The target is the Secretion system C-terminal sorting domain-containing protein from an Ignavibacteriota bacterium.

Target sequence: MGKTMEEILPTEFQLKQNYPNPFKERTTIKFCVRDKARIGVEVFDSGRNKVETLVKEIKEAGTYKVEFNAKELANGIYFYRLQAGDFIETKKMVLLR

Starting binder: MSYEEAFERFMELVEKYASKEEDAKIFIVEILVNGSENEYGDIDFDLFLEKVRKYLSPDISEEDLRDLLYAAQIILRHVNEFNQ

In silico complex, binder last:
């Protein structure tokens, strides 16, 4: 099956701001993969302790979403980081019940 | 004051003084996390106050406003250390 990709794929690796933010229980993290790469998406608390790994796999070029569930975590500022090869980007999110 | 105490105090004051408009708390939090950097990427607390003031009750006391700003400073210093 031959398929021509006429749709524009992401032109860059990108980590987007989570939505909703602030969030009470669940939030969605979107990211863009420019080329096939080993992808890591991790969440950390304000003290740099890892809270969760959301993605750890090789992904093809494209735009992706992953959901983060805070479960029993305390209100506060958390970080989420996209690592894709040499690309690293970190953003902040606020858990507020 | 610790980071945890500062976050609690900041949110207490936001709950007390955020305007009753639907999104005021959301905008204040967004300004704290993403809106306090100037065009050079440096934390700018005058800019923070300018932006947040729009979403606060005009009845906030000077003391509580100073507490809000002080708590924000502690929070922002703590989280910015993470990026080093």
């Amino acid at each position: 099956m031959g398929k021509t990709m006429e749709e524009i794929l992401p032109t860059e690796f990108q980590l987007k701001q989570n939505y909703p933010n602030p969030f009470k229980e669940r939030t969605t993290i979107k990211f863009c993969v420019r080329d096939k790469a080993r992808i890591g998406v991790e969440v950390f608390d304000s003290g740099r302790n890892k809270v969760e790994t959301l993605v750890k796999e090789i992904k093809e070029a494209g735009t992706y979403k992953v959901e983060f569930n805070a479960k029993e975590l305390a209100n506060g500022i958390y970080f989420y980081r996209l690592q894709a090869g040499d690309f690293i980007e970190t953003k902040k999110m606020v858990l507020l019940r | 004051m610790s980071y945890e105490e500062a976050f609690e105090r900041f949110m207490e004051l936001v709950e007390k003084y955020a305007s009753k408009e639907e999104d005021a708390k959301i905008f204040i939090v967004e300004i704290l996390v993403n809106g306090s950097e100037n065009e050079y990427g440096d934390i700018d607390f005058d800019l923070f106050l300018e932006k947040v003031r729009k979403y606060l009750s005009p009845d906030i006391s000077e003391e509580d406003l100073r507490d809000l700003l002080y708590a924000a400073q502690i929070i922002l210093r703590h989280v910015n250390e993470f990026n080093q």

Every structure here is computed, and every effect on binding is a prediction from the modelled interface, with nothing measured.

## V33I, H78A and Q84F

So, this variant versus the starting binder: it is predicted to bind tighter. In helix 2, I33 keeps valine's contacts with the target's K92, and its extra carbon reaches I77 and V94. In helix 4, A78 gives up histidine's hydrogen bonds to the target's S46, while F84, at the binder's tip, only grazes the target. Better hydrophobic packing may outweigh the lost bonds. This becomes the parent for the next changes.

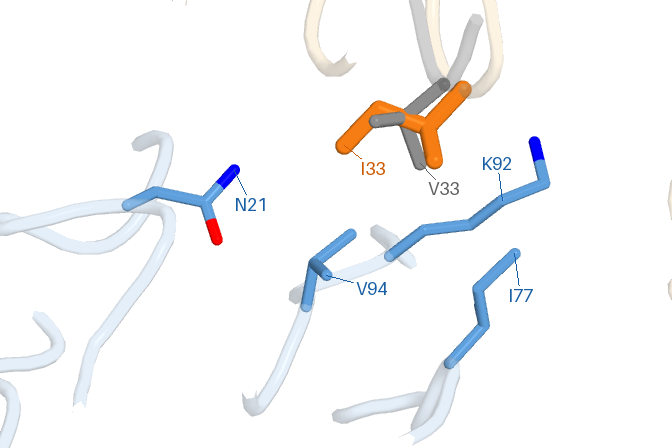
V33I beside the target's N21, I77, K92 and V94, with the old side chain gray, the new one orange and target residues blue. Only one of the repeated predictions is pictured each time, with dashes for its possible hydrogen bonds; the text counts only contacts that most of the models share.

## F7L and A78D

I'd call this pair a heavy loser for predicted binding. The parent's F7, in helix 1, rests on the target's N75, G76 and V94, and A78 just brushes S46. Shrinking the ring or adding a charge could each do harm, but the model finds no reliable pose to inspect. We keep the parent.

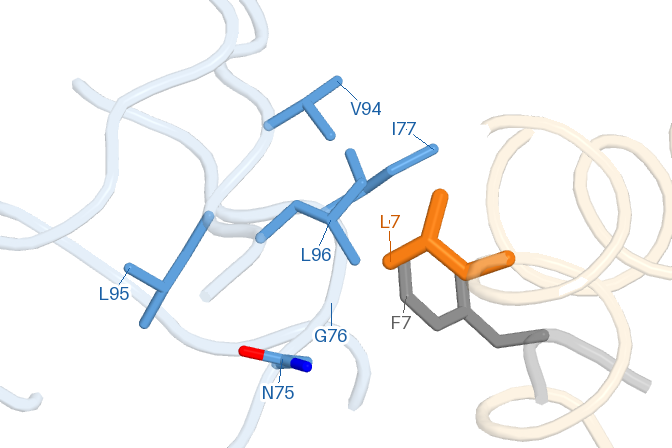
F7L near the target's N75, G76 and V94.

## F7Y and E30L

For this variant, predicted binding strength shrinks sharply. Tyrosine adds a hydroxyl to the ring lying against the target's G76 and V94, and leucine replaces a helix 2 glutamate that hardly reaches the target's N21. The hydroxyl may be hard to accommodate, though without a trustworthy pose that is a guess. Neither change stays.

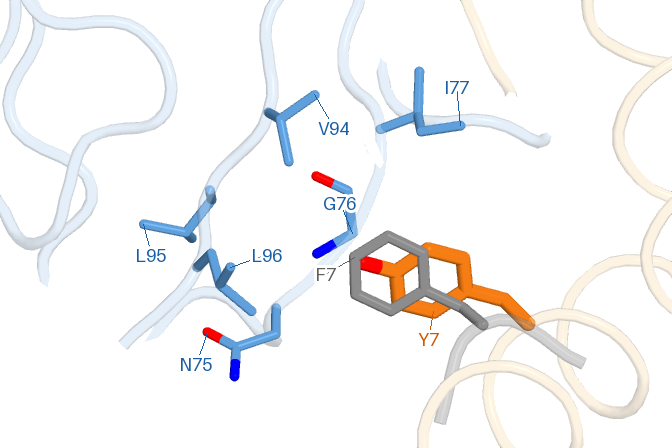
F7Y near the target's N75, G76 and V94.

## M11A and A78H

In our computational screen, this pair is predicted to strengthen binding greatly. The restored H78 packs against the target's S46 and hydrogen-bonds to it, backbone included. Nearby, the backbones of binder V79 and F82 gain hydrogen bonds to the target's R48. In helix 1, A11 still touches the target's L96, as methionine did. The polar network is a plausible explanation, though M11A may contribute. Both go forward.

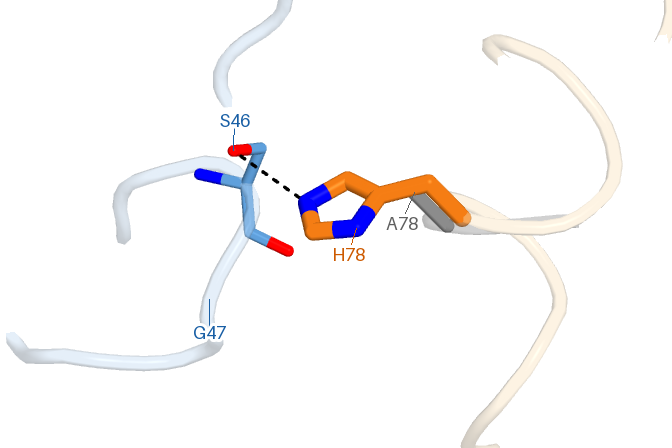
A78H beside the target's S46 and G47.

## L32K, E81Q and F84I

What these changes do to modelled binding is weaken it severely. In the current parent, F84 lies against the target's F44, R48, F79 and T90, whereas binder L32 and E81 make only glancing contacts. Losing that ring could be costly, as could placing lysine near the target's hydrophobic I77. No dependable pose emerges, and the parent stands.

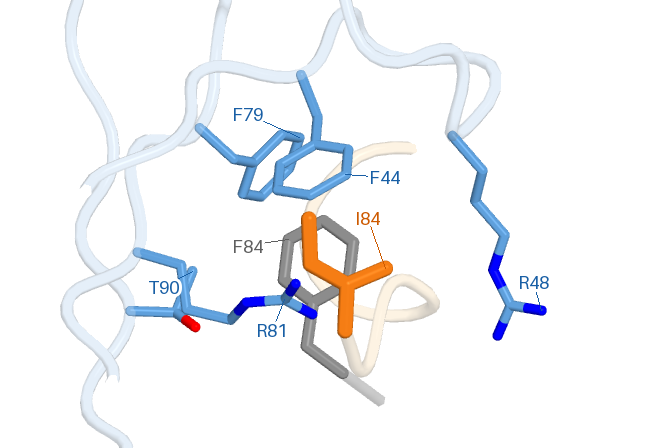
F84I near the target's F44, R48, F79 and T90.

## H78S and F84Q

Against the parent, this variant is predicted to bind far more weakly. The short S78 loses histidine's hydrogen bonds to the target's S46. Polar Q84 leaves the patch that phenylalanine covered, merely skimming the target's R48. Two attachment points loosen together, so we cannot divide the blame. We discard both changes.

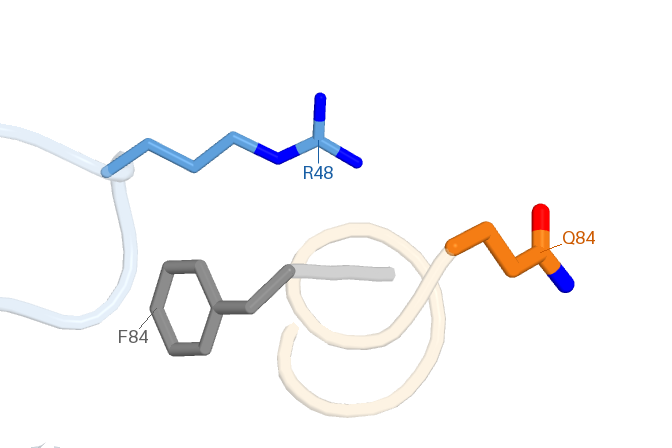
F84Q near the target's R48, with the old binder laid onto the new pose.

## V52S and F82Y

I'd call this pair a winner for predicted binding. In the binder's final loop, Y82 keeps the backbone hydrogen bond to the target's R48 and adds packing on G47 and R48. Helix 2 also gains contacts around the target's N21 and P22, while losing some elsewhere. Position 52, in helix 3, has no lasting target contact either way, so tyrosine is the likelier contributor, although serine could act indirectly. This is our new parent.

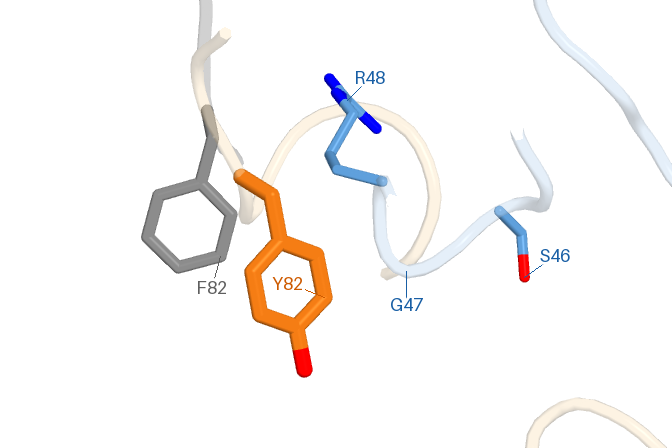
F82Y beside the target's S46, G47 and R48.

## S52V, Y82P and F84Q

Here the predicted strength of binding falls. P82 still touches the target's R48, but proline has no backbone NH to donate, and the hydrogen bond disappears along with the G47 contact. Q84 has no steady contact, nor does the restored V52. A looser binder tail seems the likely cost. The parent stays.

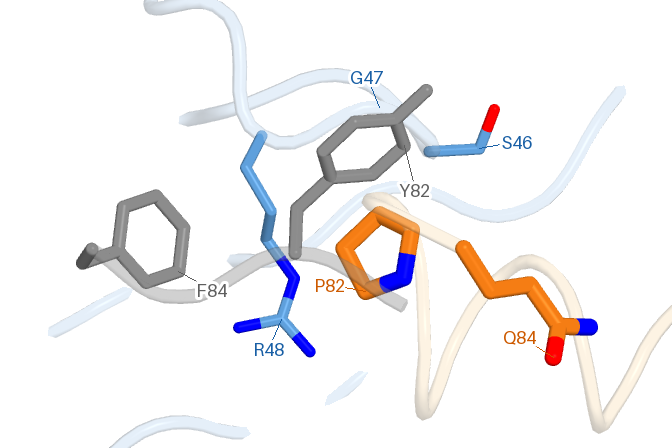
F84Q and Y82P near the target's S46, G47 and R48, with the old binder laid onto the new pose.

## F7A and I28V

Our screen predicts much weaker binding for this pair. A7 loses all of phenylalanine's packing on the target's N75, G76 and V94. In helix 2, V28 keeps the target's V94 but trades P22 for L96. Removing the ring probably leaves the bigger gap, and we carry neither change forward.

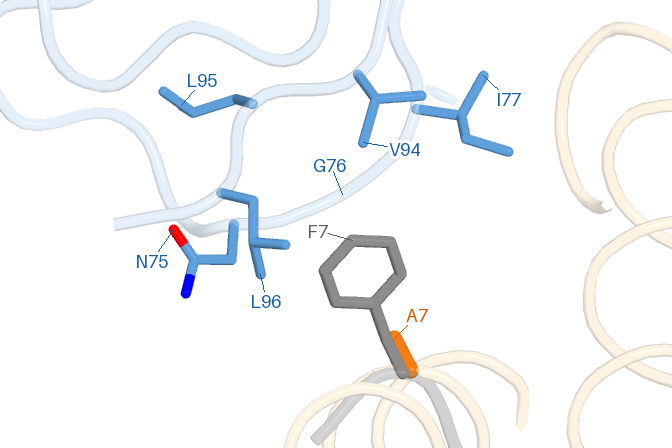
F7A near the target's N75, G76 and V94.

## V29S and H78N

These changes leave predicted binding about as it is. S29 largely loses valine's packing on the target's N21 and P22, and N78 loses histidine's hold on S46. However, the backbones of binder N78 and N80 now hydrogen-bond to the target's R48, as Y82 lets go. New contacts may offset the losses, so histidine does not look indispensable. We retain the parent.

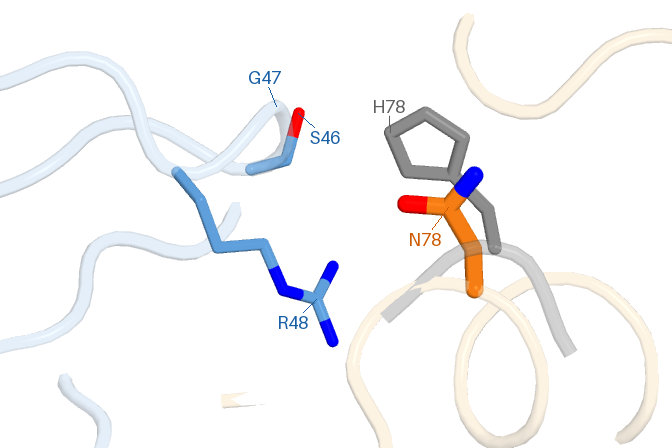
H78N beside the target's S46, G47 and R48.

## H78Y and V79D

This variant is expected to bind more weakly than the parent. Y78 still packs on the target's S46 and hydrogen-bonds to its backbone. D79, in helix 4, gains a salt bridge to the target's K92, but it sits against the hydrophobic I77 and F79, where valine was. Shielding a charge from water may cost more than the bridge returns. Both changes are dropped.

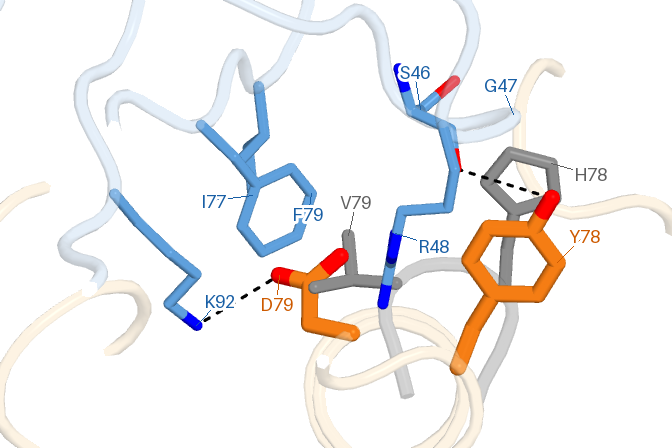
V79D and H78Y among the target's S46, R48, I77, F79 and K92.

## F7L and F84V

I'd call this pair a loser in the predictions. Of phenylalanine's three target partners, L7 keeps only G76. V84 keeps the target's F44 and F79 but loses R48 and T90. Both replacements are hydrophobic, which suggests that these sites also need the breadth of a ring. We stay with the parent.

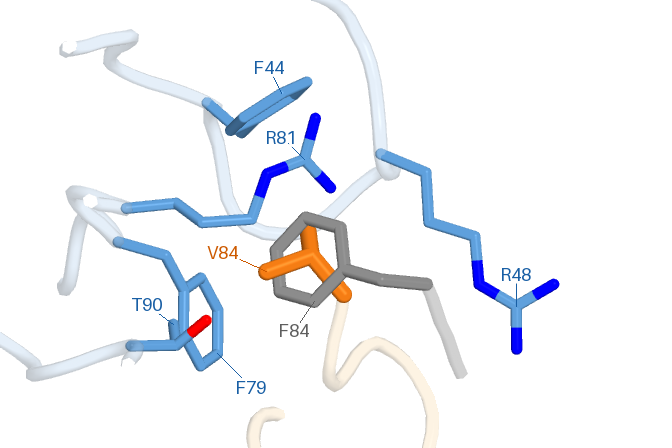
F84V near the target's F44, R48, F79 and T90.

## I28K and N83S

For this variant, computed binding strength declines. K28 still touches the target's P22 but exchanges V94 for L96, bringing a charged side chain to a nonpolar surface. In the tail, S83 only brushes the target's R48, just as asparagine did. Lysine is the more likely culprit, and the parent remains.

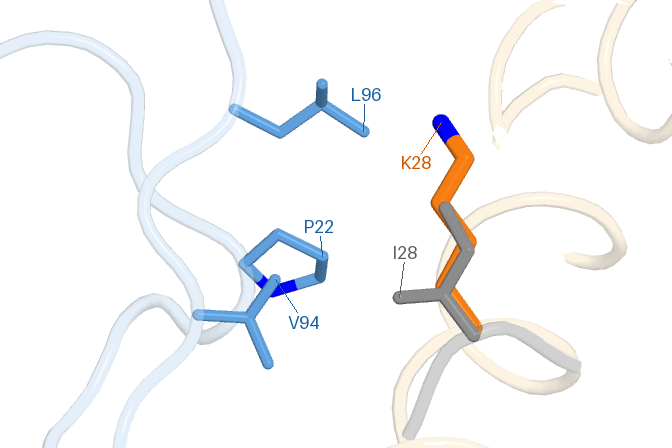
I28K near the target's P22, V94 and L96.

## Y3N, F7L and V79W

The screen predicts a large loss of binding for this trio. In the parent, Y3 in helix 1 packs on the target's S46 and hydrogen-bonds to the I77 backbone. Asparagine may be too short for that, leucine again removes the F7 ring, and tryptophan may crowd valine's place against the target's I77 and F79. The pose is too uncertain to tell, and we keep none of them.

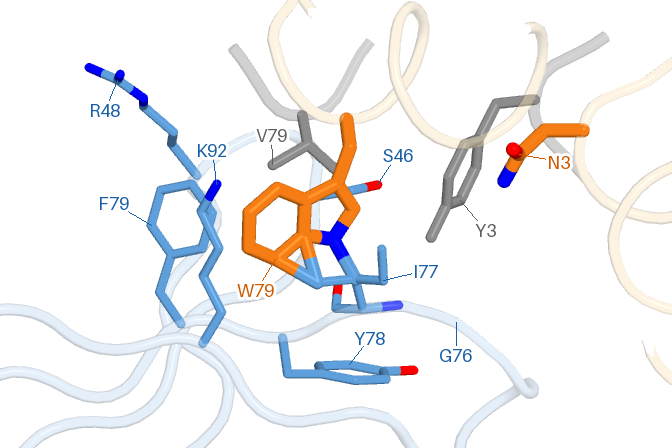
V79W and Y3N near the target's S46, I77, F79 and K92.

## Y3Q and I33T

What this pair does to predicted binding is weaken it greatly. Q3 loses tyrosine's hydrogen bond to the target's I77 and scarcely reaches S46. T33 keeps the target's K92 and gains a hydrogen bond to N21, but loses V94. Even with a new salt bridge from binder E37 to the target's K92, the polar gains apparently cannot cover the losses. The parent stands.

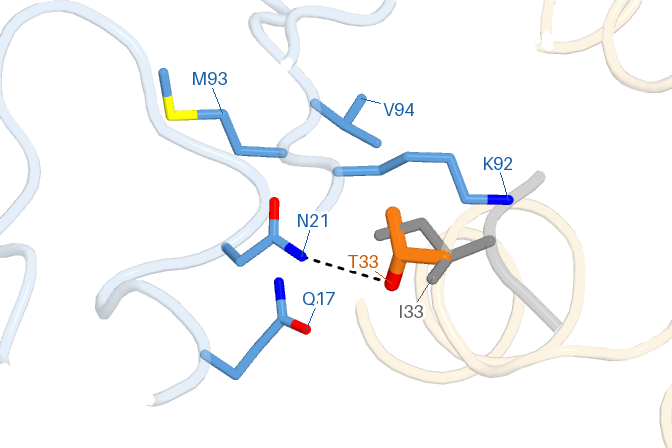
I33T near the target's N21, K92 and V94.

## I33M and F84Y

Compared with the parent, this variant is modelled as binding more weakly. M33 touches the same target residues as isoleucine, K92 and V94. Y84, however, leaves phenylalanine's patch and only skims the target's R48. Its hydroxyl may suit that surface poorly, though methionine's flexibility could also cost something. Neither is kept.

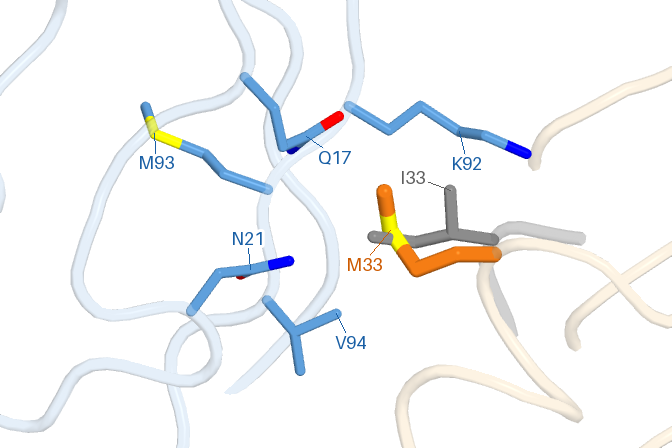
I33M near the target's K92 and V94.

## E21D and F84W

I'd call this pair about neutral for predicted binding. W84 covers the same target residues as phenylalanine: F44, R48, F79 and T90. In helix 2, the shorter D21 loses only a faint contact with the target's K24. The patch seems to accept a larger aromatic group, but with no clear gain we keep the parent.

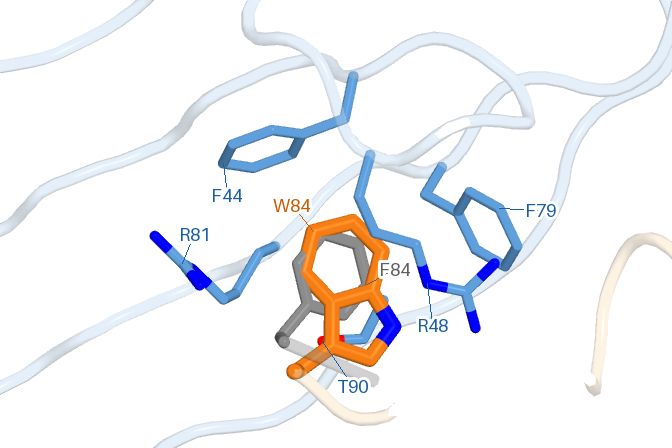
F84W against the target's F44, R48, F79 and T90.

## V79Y and F84T

Predicted binding strength drops steeply here. Y79 packs on the target's I77, F79 and K92 but loses valine's backbone hydrogen bond to R48. Small, polar T84 all but leaves the target. A bulky residue at 79 may displace a tail that has also lost its ring. We set this variant aside.

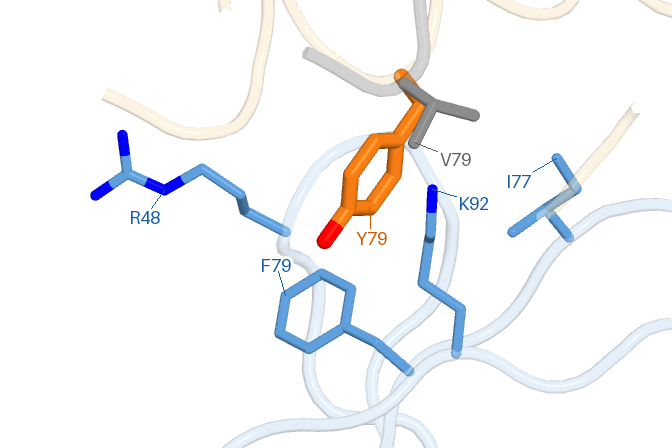
V79Y near the target's R48, I77, F79 and K92.

## I28W and I33H

Our screen predicts that this pair weakens binding greatly. W28 adds the target's L96 to isoleucine's contacts. H33 trades packing on the target's K92 and V94 for hydrogen bonds to Q17 and the K92 backbone, while binder V29 loses the target's N21 and P22. The two rings may disturb how helix 2 sits, so the parent stays.

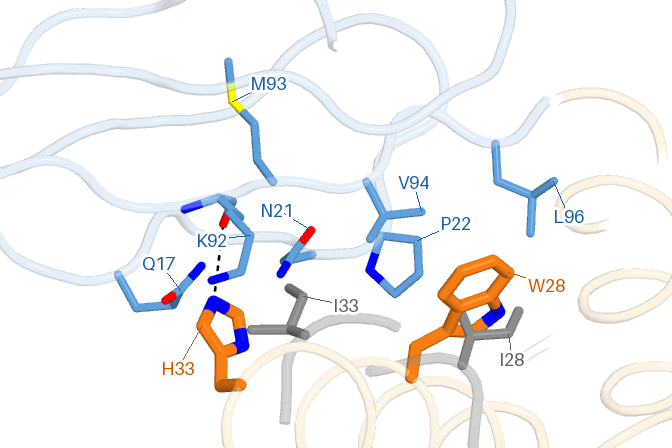
I33H and I28W among the target's Q17, P22, K92, V94 and L96.

## The final design and what the target wants

The best design carries M11A, V33I, V52S, F82Y and Q84F, with H78 restored. It has a confidently modelled interface and is predicted to bind far better than the starting binder.

Final binder: MSYEEAFERFAELVEKYASKEEDAKIFIVEILINGSENEYGDIDFDLFLEKSRKYLSPDISEEDLRDLLYAAQIILRHVNEYNF

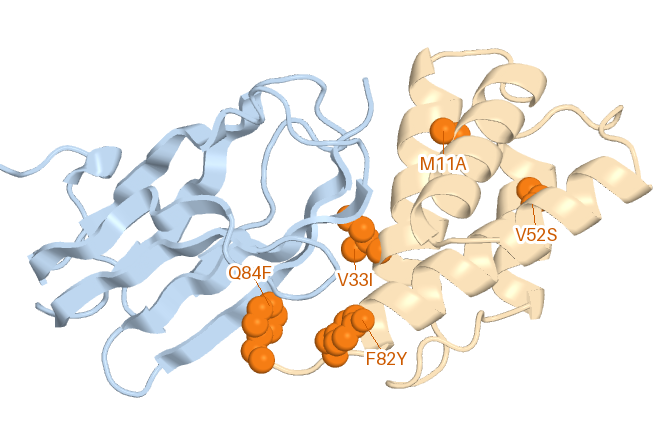
The final complex, with the target pale blue, the binder pale orange and side chains that differ from the start as orange spheres.

Every variant combines changes, so preferences at single positions are inferences. In helix 1, the predictions favor Y3 reaching the target's I77 backbone and F7 covering N75, G76 and V94, while alanine suffices at 11. In helix 2, they favor branched hydrophobic residues, especially at 28 and 33, against the target's P22, K92 and V94.

In helix 4 and the tail, they favor histidine at 78 beside the target's S46, with asparagine a possible alternative, and compact valine at 79 against I77 and F79. They also favor Y82 against the target's G47 and R48, backbone hydrogen bonds to R48, and phenylalanine or tryptophan at 84 over F44, R48, F79 and T90.

The predictions argue against shrinking the rings at 3, 7 and 84, adding a hydroxyl at 7 or 84, putting proline at 82, and placing charge or bulk at 28 and 79. They also discourage trading hydrophobic packing at 33 for new hydrogen bonds.